# A helical minibinder against a Microviridae nonstructural protein

The site on this nonstructural protein from Microviridae poses a problem of mixed chemistry. One helix presents small and branched hydrophobic side chains among arginines and carboxylates, and beside it lie a strand, another helical stretch and a proline-containing tail. A binder has to cover the nonpolar surface while accommodating charges of both signs. All the structures and binding outcomes here are computed predictions, and none comes from an assay.

Target sequence: MRLGVFTVRDEKVGLFLPPFYARNKGEAIRSFADAARNKDHNFAKYPEDFTLYELGTFDDETSTFELPIPARVASVSEVMPDIS

Starting binder, 72 residues: MSEEQIRQIGDIIDALREDVEQSDEELEEVRDILRSIRRRIQEIRETHPELYRALKQKIDDVLAMIEEKLRQ

In the starting model, the binder's first helix lays Ile12 and Leu16 against target Ile29, and its Asp19 forms salt bridges with target Arg23 and Arg30. A loop leads into the second helix, which runs past target Ala33 toward the tail at Pro81. Each design makes a swap in the parent sequence, meaning the best one so far, and is compared with it.

## The second helix and the scaffold behind it

The first design carries I33R. Binder Ile33 sits in the second helix and rests against target Ala33. Owing to this swap, the complex is predicted to weaken, and Ile33 stays. The variant cannot be placed reliably on the target, so the arginine's contacts are unknown. A long, charged side chain is probably a poor substitute where the partner is an alanine methyl group.

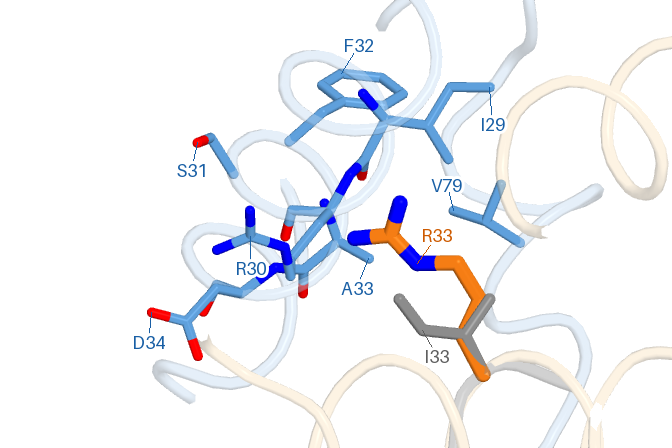
I33R overlaid on the parent's pose near target Ile29, Ala33 and Val79, with the old side chain in gray, the new one in orange and target residues in blue. Here and below, any dashes link polar atoms that lie close in one sampled model; the text counts only contacts that most of the models share.

Farther along the helix, R39K replaces an arginine that only grazes target Asp82. For predicted binding, the swap is inconsequential, and it is not kept. Lysine makes the same glancing contact, and presumably either positive side chain serves at this edge.

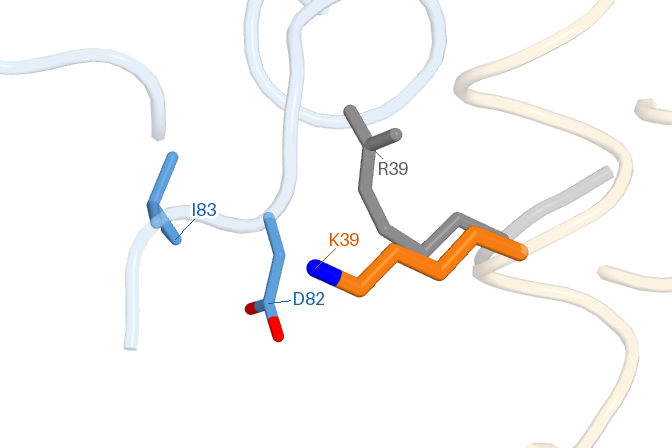
R39K beside target Asp82 and Ile83.

L51K falls in the third helix, where binder Leu51 has no persistent contact with the target. Binding-wise, the variant is computed to be about unchanged, and the parent sequence stands. Its bound position is uncertain, however, so I would hesitate to call the lysine harmless.

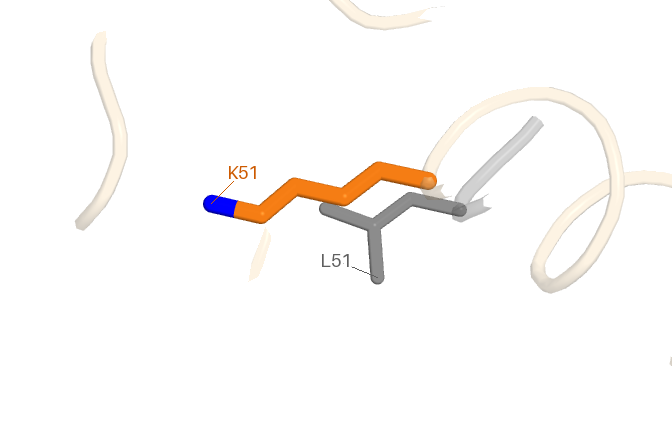
L51K, with no target residue close enough to draw.

## The start of the second helix

E28P changes a glutamate near the beginning of the second helix that makes no lasting contact with the target. As a result of the swap, predicted affinity is gained, and Pro28 enters the parent sequence. The proline does not engage the target either, and binder Arg40 even loses its hydrogen bond to the backbone of target Ser77, so the contacts do not explain the gain. Proline often suits the first turn of a helix, and its restricted backbone may steady the junction with the loop.

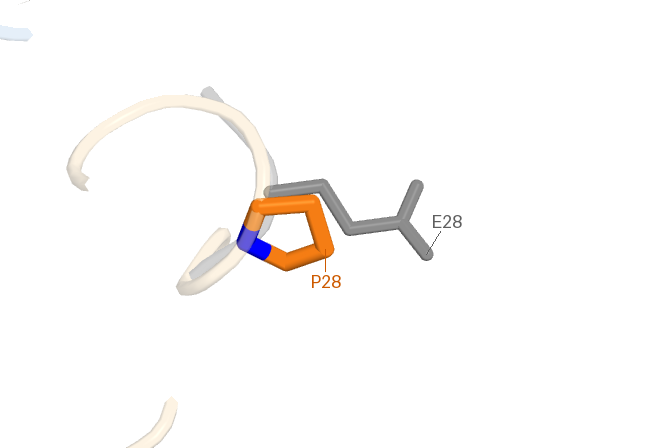
E28P, with no target residue within drawing range.

Next door, E29L replaces a glutamate that brushes target Asp34 and Arg37. This swap within the binding region favors binding in the model and is carried forward. Leucine settles against target Arg30, Asp34, Arg37 and Pro81. Elsewhere, binder Glu25 gains a salt bridge to target Arg30, while binder Asp32 meets target Pro81 and forms a backbone-to-backbone hydrogen bond with target Asp82. I suspect two contributions: a carboxylate leaves the neighborhood of another, and a nonpolar group covers the proline ring and the carbon stems of the charged residues.

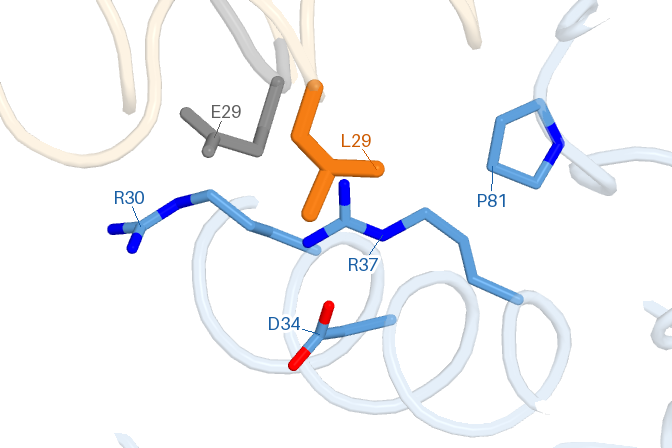
E29L among target Arg30, Asp34, Arg37 and Pro81.

## Alongside the target's tail, and the third helix

R35L replaces a second-helix arginine that lightly touches target Asp82. Here the modelled complex holds together about as before, and Arg35 remains. Leucine makes an equally marginal contact, suggesting that neither charge nor hydrophobicity buys much at this position.

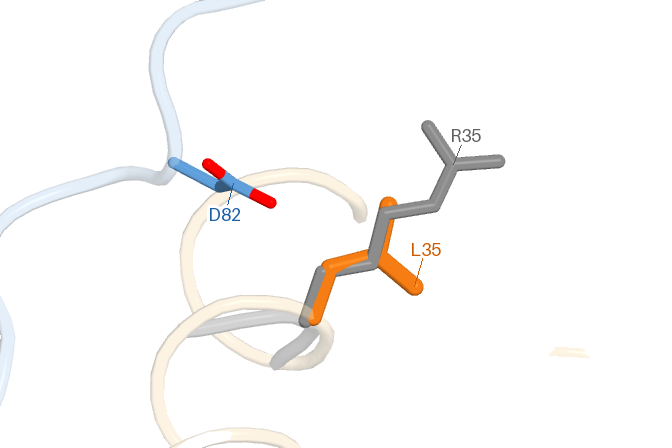
R35L next to target Asp82.

E50D shortens an acidic side chain in the third helix that has no regular partner on the target. For binding, the swap is predicted to make little difference, and it is set aside. Aspartate also stays clear of the target, as one might expect of a conservative change away from the interface.

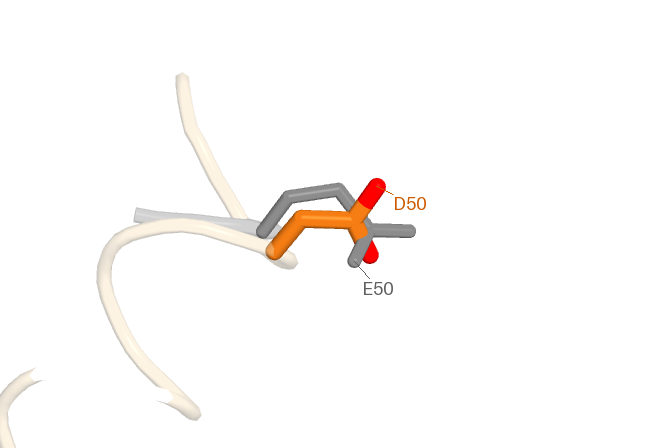
E50D, with no target residue near enough to show.

Back in the second helix, D32Y replaces the aspartate that lies against target Pro81 and Asp82 and shares a main-chain hydrogen bond with the latter. The variant's predicted binding is impaired, so Asp32 is retained. Tyrosine contacts target Met80 instead, and the main-chain bond disappears. Binder Leu29 loses target Pro81, and binder Ile33 loses both target Val79 and Pro81. New contacts do form, from binder Glu25 to target Arg23, binder Ser36 to target Asp82 and binder Arg40 to target Pro81, but they apparently fail to compensate. The bulky ring probably changes how the tail lies along the helix, which would explain how a side-chain swap can cost a backbone bond.

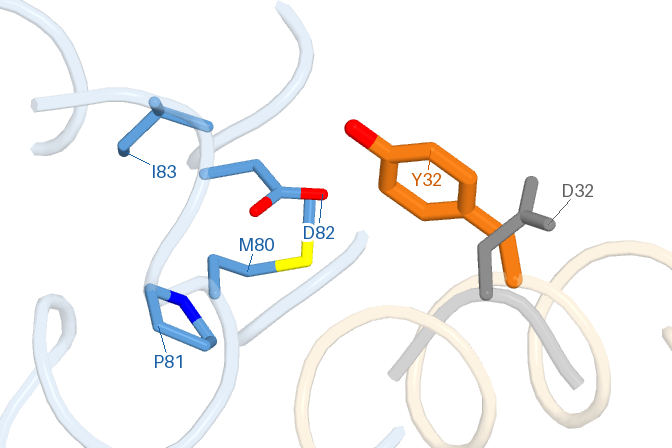
D32Y with target Met80, Pro81, Asp82 and Ile83.

## The loop and its neighbors, facing target Arg30 and Asp34

E26Q alters a loop glutamate that leans on target Arg30 and forms a salt bridge with it, while also lying close to the like charge of target Asp34. As a result of this swap, computed affinity rises, and Gln26 joins Pro28 and Leu29 in the parent sequence. Glutamine still lies against target Arg30 and now hydrogen-bonds to both it and Asp34. An amide can accept a hydrogen bond from arginine and donate one to aspartate, so it likely suits this pair better than a carboxylate that attracts one and repels the other.

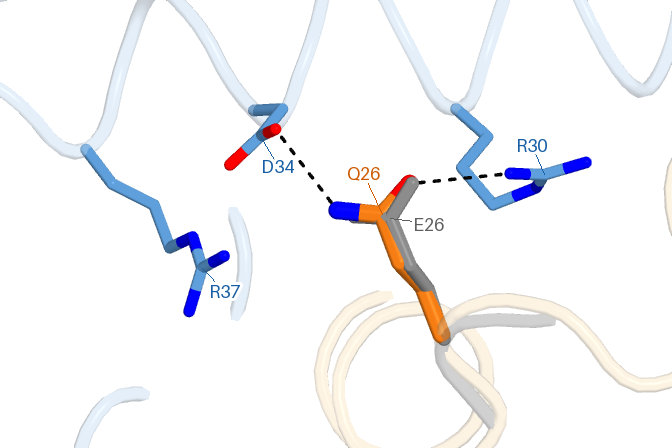
E26Q facing target Arg30, Asp34 and Arg37.

E25Q makes the same chemical change one residue earlier, where binder Glu25 forms a salt bridge with target Arg30 and sits near the negative charge of target Glu27. This swap has a neutral influence on predicted binding, and Glu25 stays. The glutamine only skims those residues. Losing an attraction and a repulsion may roughly cancel, with no new hydrogen bonds to tip the balance.

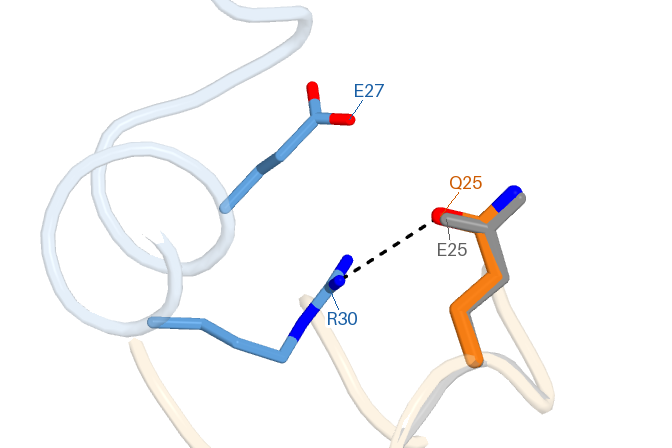
E25Q near target Glu27 and Arg30.

Q26W replaces the loop glutamine that bridges target Arg30 and Asp34. Owing to the swap, the complex is expected to weaken greatly, and Gln26 is kept. No dependable bound arrangement emerges. Tryptophan cannot reproduce the amide's paired donor and acceptor, and it may also be too large for the space.

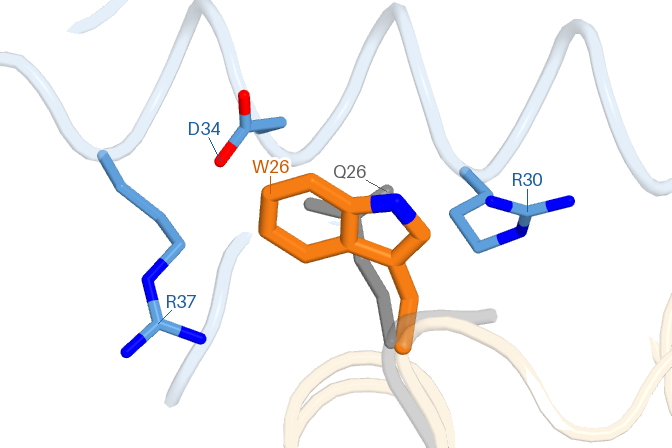
Q26W with target Arg30, Asp34 and Arg37.

L29M exchanges the binder leucine that, in the current parent sequence, contacts target Asp34, Arg37 and Pro81. For modelled binding, the swap is harmful, and Leu29 stays. Methionine reaches target Arg30, Asp34 and Arg37 but misses Pro81, although binder Glu25 is no longer close to the like charge of target Glu27. Hydrophobicity alone seems insufficient here: branched leucine may fit between the target's helix and tail better than the unbranched, more flexible methionine or glutamate.

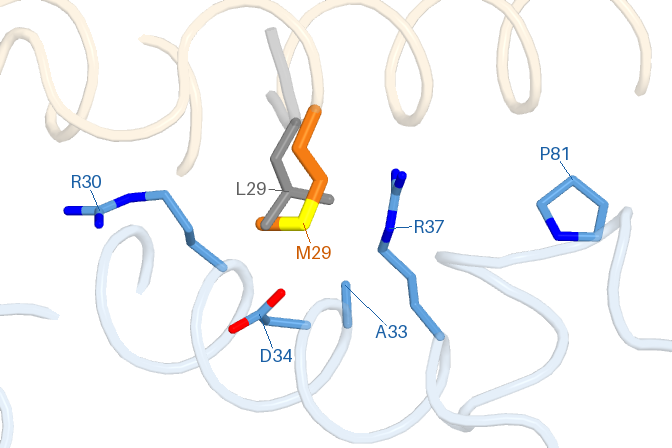
L29M among target Arg30, Ala33, Asp34, Arg37 and Pro81.

## The first helix and the target's strand and tail

I12K changes a first-helix isoleucine nestled against target Ile29, Ala74 and Val79. Binding-wise, the variant is predicted to be severely impaired, and Ile12 is retained. The model finds no convincing placement for it. The likely difficulty is that lysine would have to shed water from its charged group to sit among these nonpolar side chains.

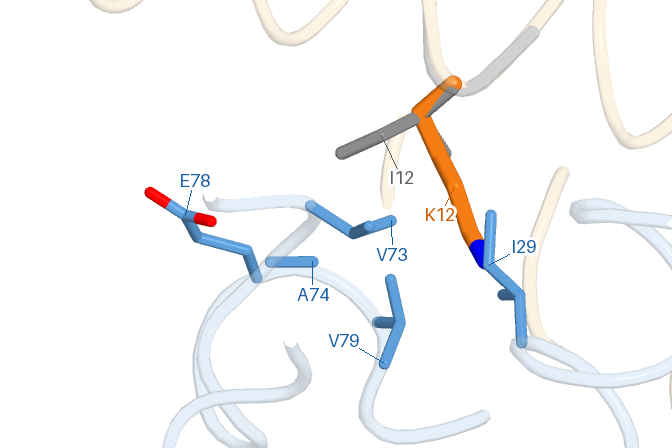
I12K overlaid on the parent's pose, with target Ile29, Val73, Ala74, Glu78 and Val79.

D32H returns to the second-helix aspartate, which touches target Pro81 and bonds through its backbone to target Asp82. As a result of this swap, a great deal of predicted affinity is lost, and Asp32 again stays. The bound geometry is too uncertain to assign contacts. Taken with tyrosine, histidine suggests that this position dislikes rings, benefits from a negative charge, or both. Size alone cannot be the explanation, since the smaller ring brings the larger setback.

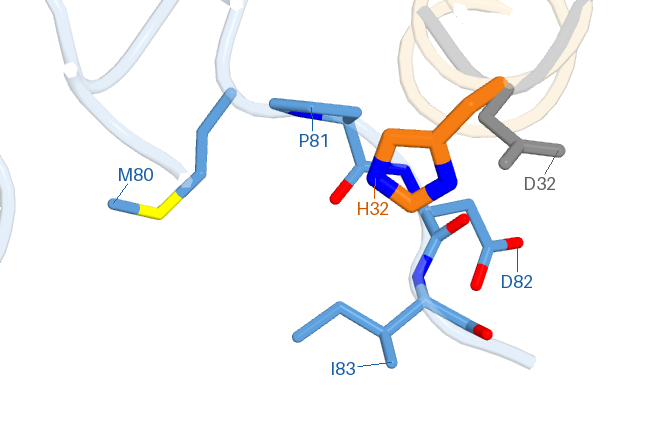
D32H overlaid on the parent's pose beside target Met80, Pro81, Asp82 and Ile83.

Q22N shortens an amide near the end of the first helix that hydrogen-bonds to target Asn24. The swap has an essentially neutral influence on computed binding and is not adopted. Asparagine gives up that bond and just grazes target Arg23, while binder Ile12 loses contact with target Ile29. The hydrogen bond probably contributes little, perhaps because water can readily replace it at the rim.

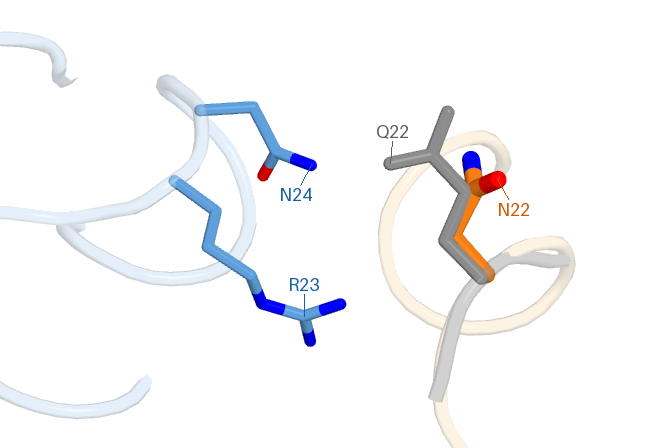
Q22N near target Arg23 and Asn24.

Toward the other end of that helix, Q8M replaces a glutamine that hydrogen-bonds to target Arg72. Owing to this swap, the predicted complex weakens sharply, and Gln8 remains. There is no trustworthy pose to inspect. Methionine is similar in length but a much poorer hydrogen-bond acceptor, so I infer that the amide's bond helps to locate this end of the helix.

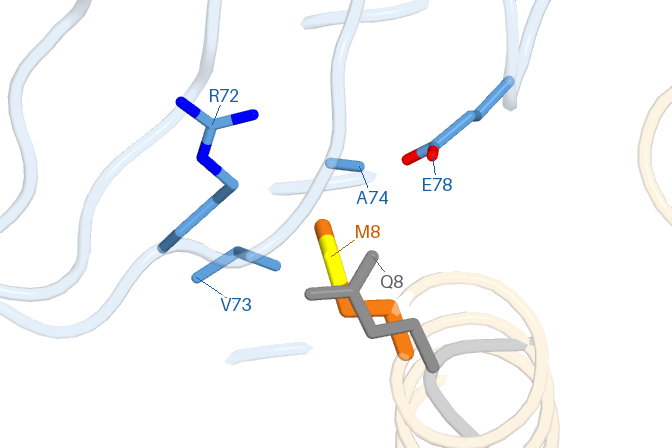
Q8M with target Arg72, Val73, Ala74 and Glu78.

## The interface as a whole

The best design is E26Q+E28P+E29L. It is predicted to bind far better than the starting binder, and its interface is modelled with confidence.

Final sequence: MSEEQIRQIGDIIDALREDVEQSDEQLPLVRDILRSIRRRIQEIRETHPELYRALKQKIDDVLAMIEEKLRQ

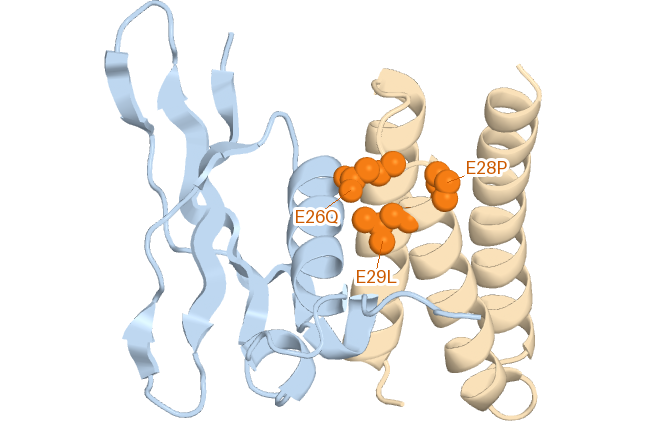
The whole final complex, with the target in pale blue, the binder in pale orange and the side chains of E26Q+E28P+E29L as orange spheres.

The predictions favor branched, nonpolar side chains at the heart of the interface. Binder Ile12 covers target Ile29, Ala74 and Val79, binder Ile33 covers target Ala33, Val79 and Pro81, and binder Leu29 spans target Asp34, Arg37 and Pro81. Around them, the models prefer particular polar groups on the binder: the amide of Gln8 facing target Arg72, the amide of Gln26 between target Arg30 and Asp34, and the short, acidic Asp32 beside the tail. Proline is favored at binder position 28, possibly for its effect on the backbone.

Binder Asp19 keeps its salt bridges to target Arg23 and Arg30 in the final model, although no swap tests their worth. Binder positions 22, 25, 35, 39 and 50 appear tolerant of the swaps tried. What the predictions disfavor on the binder is positive charge at 12 or 33, a carboxylate at 26 or 29 near target Asp34, aromatic rings at 26 or 32, and methionine in place of Gln8 or Leu29.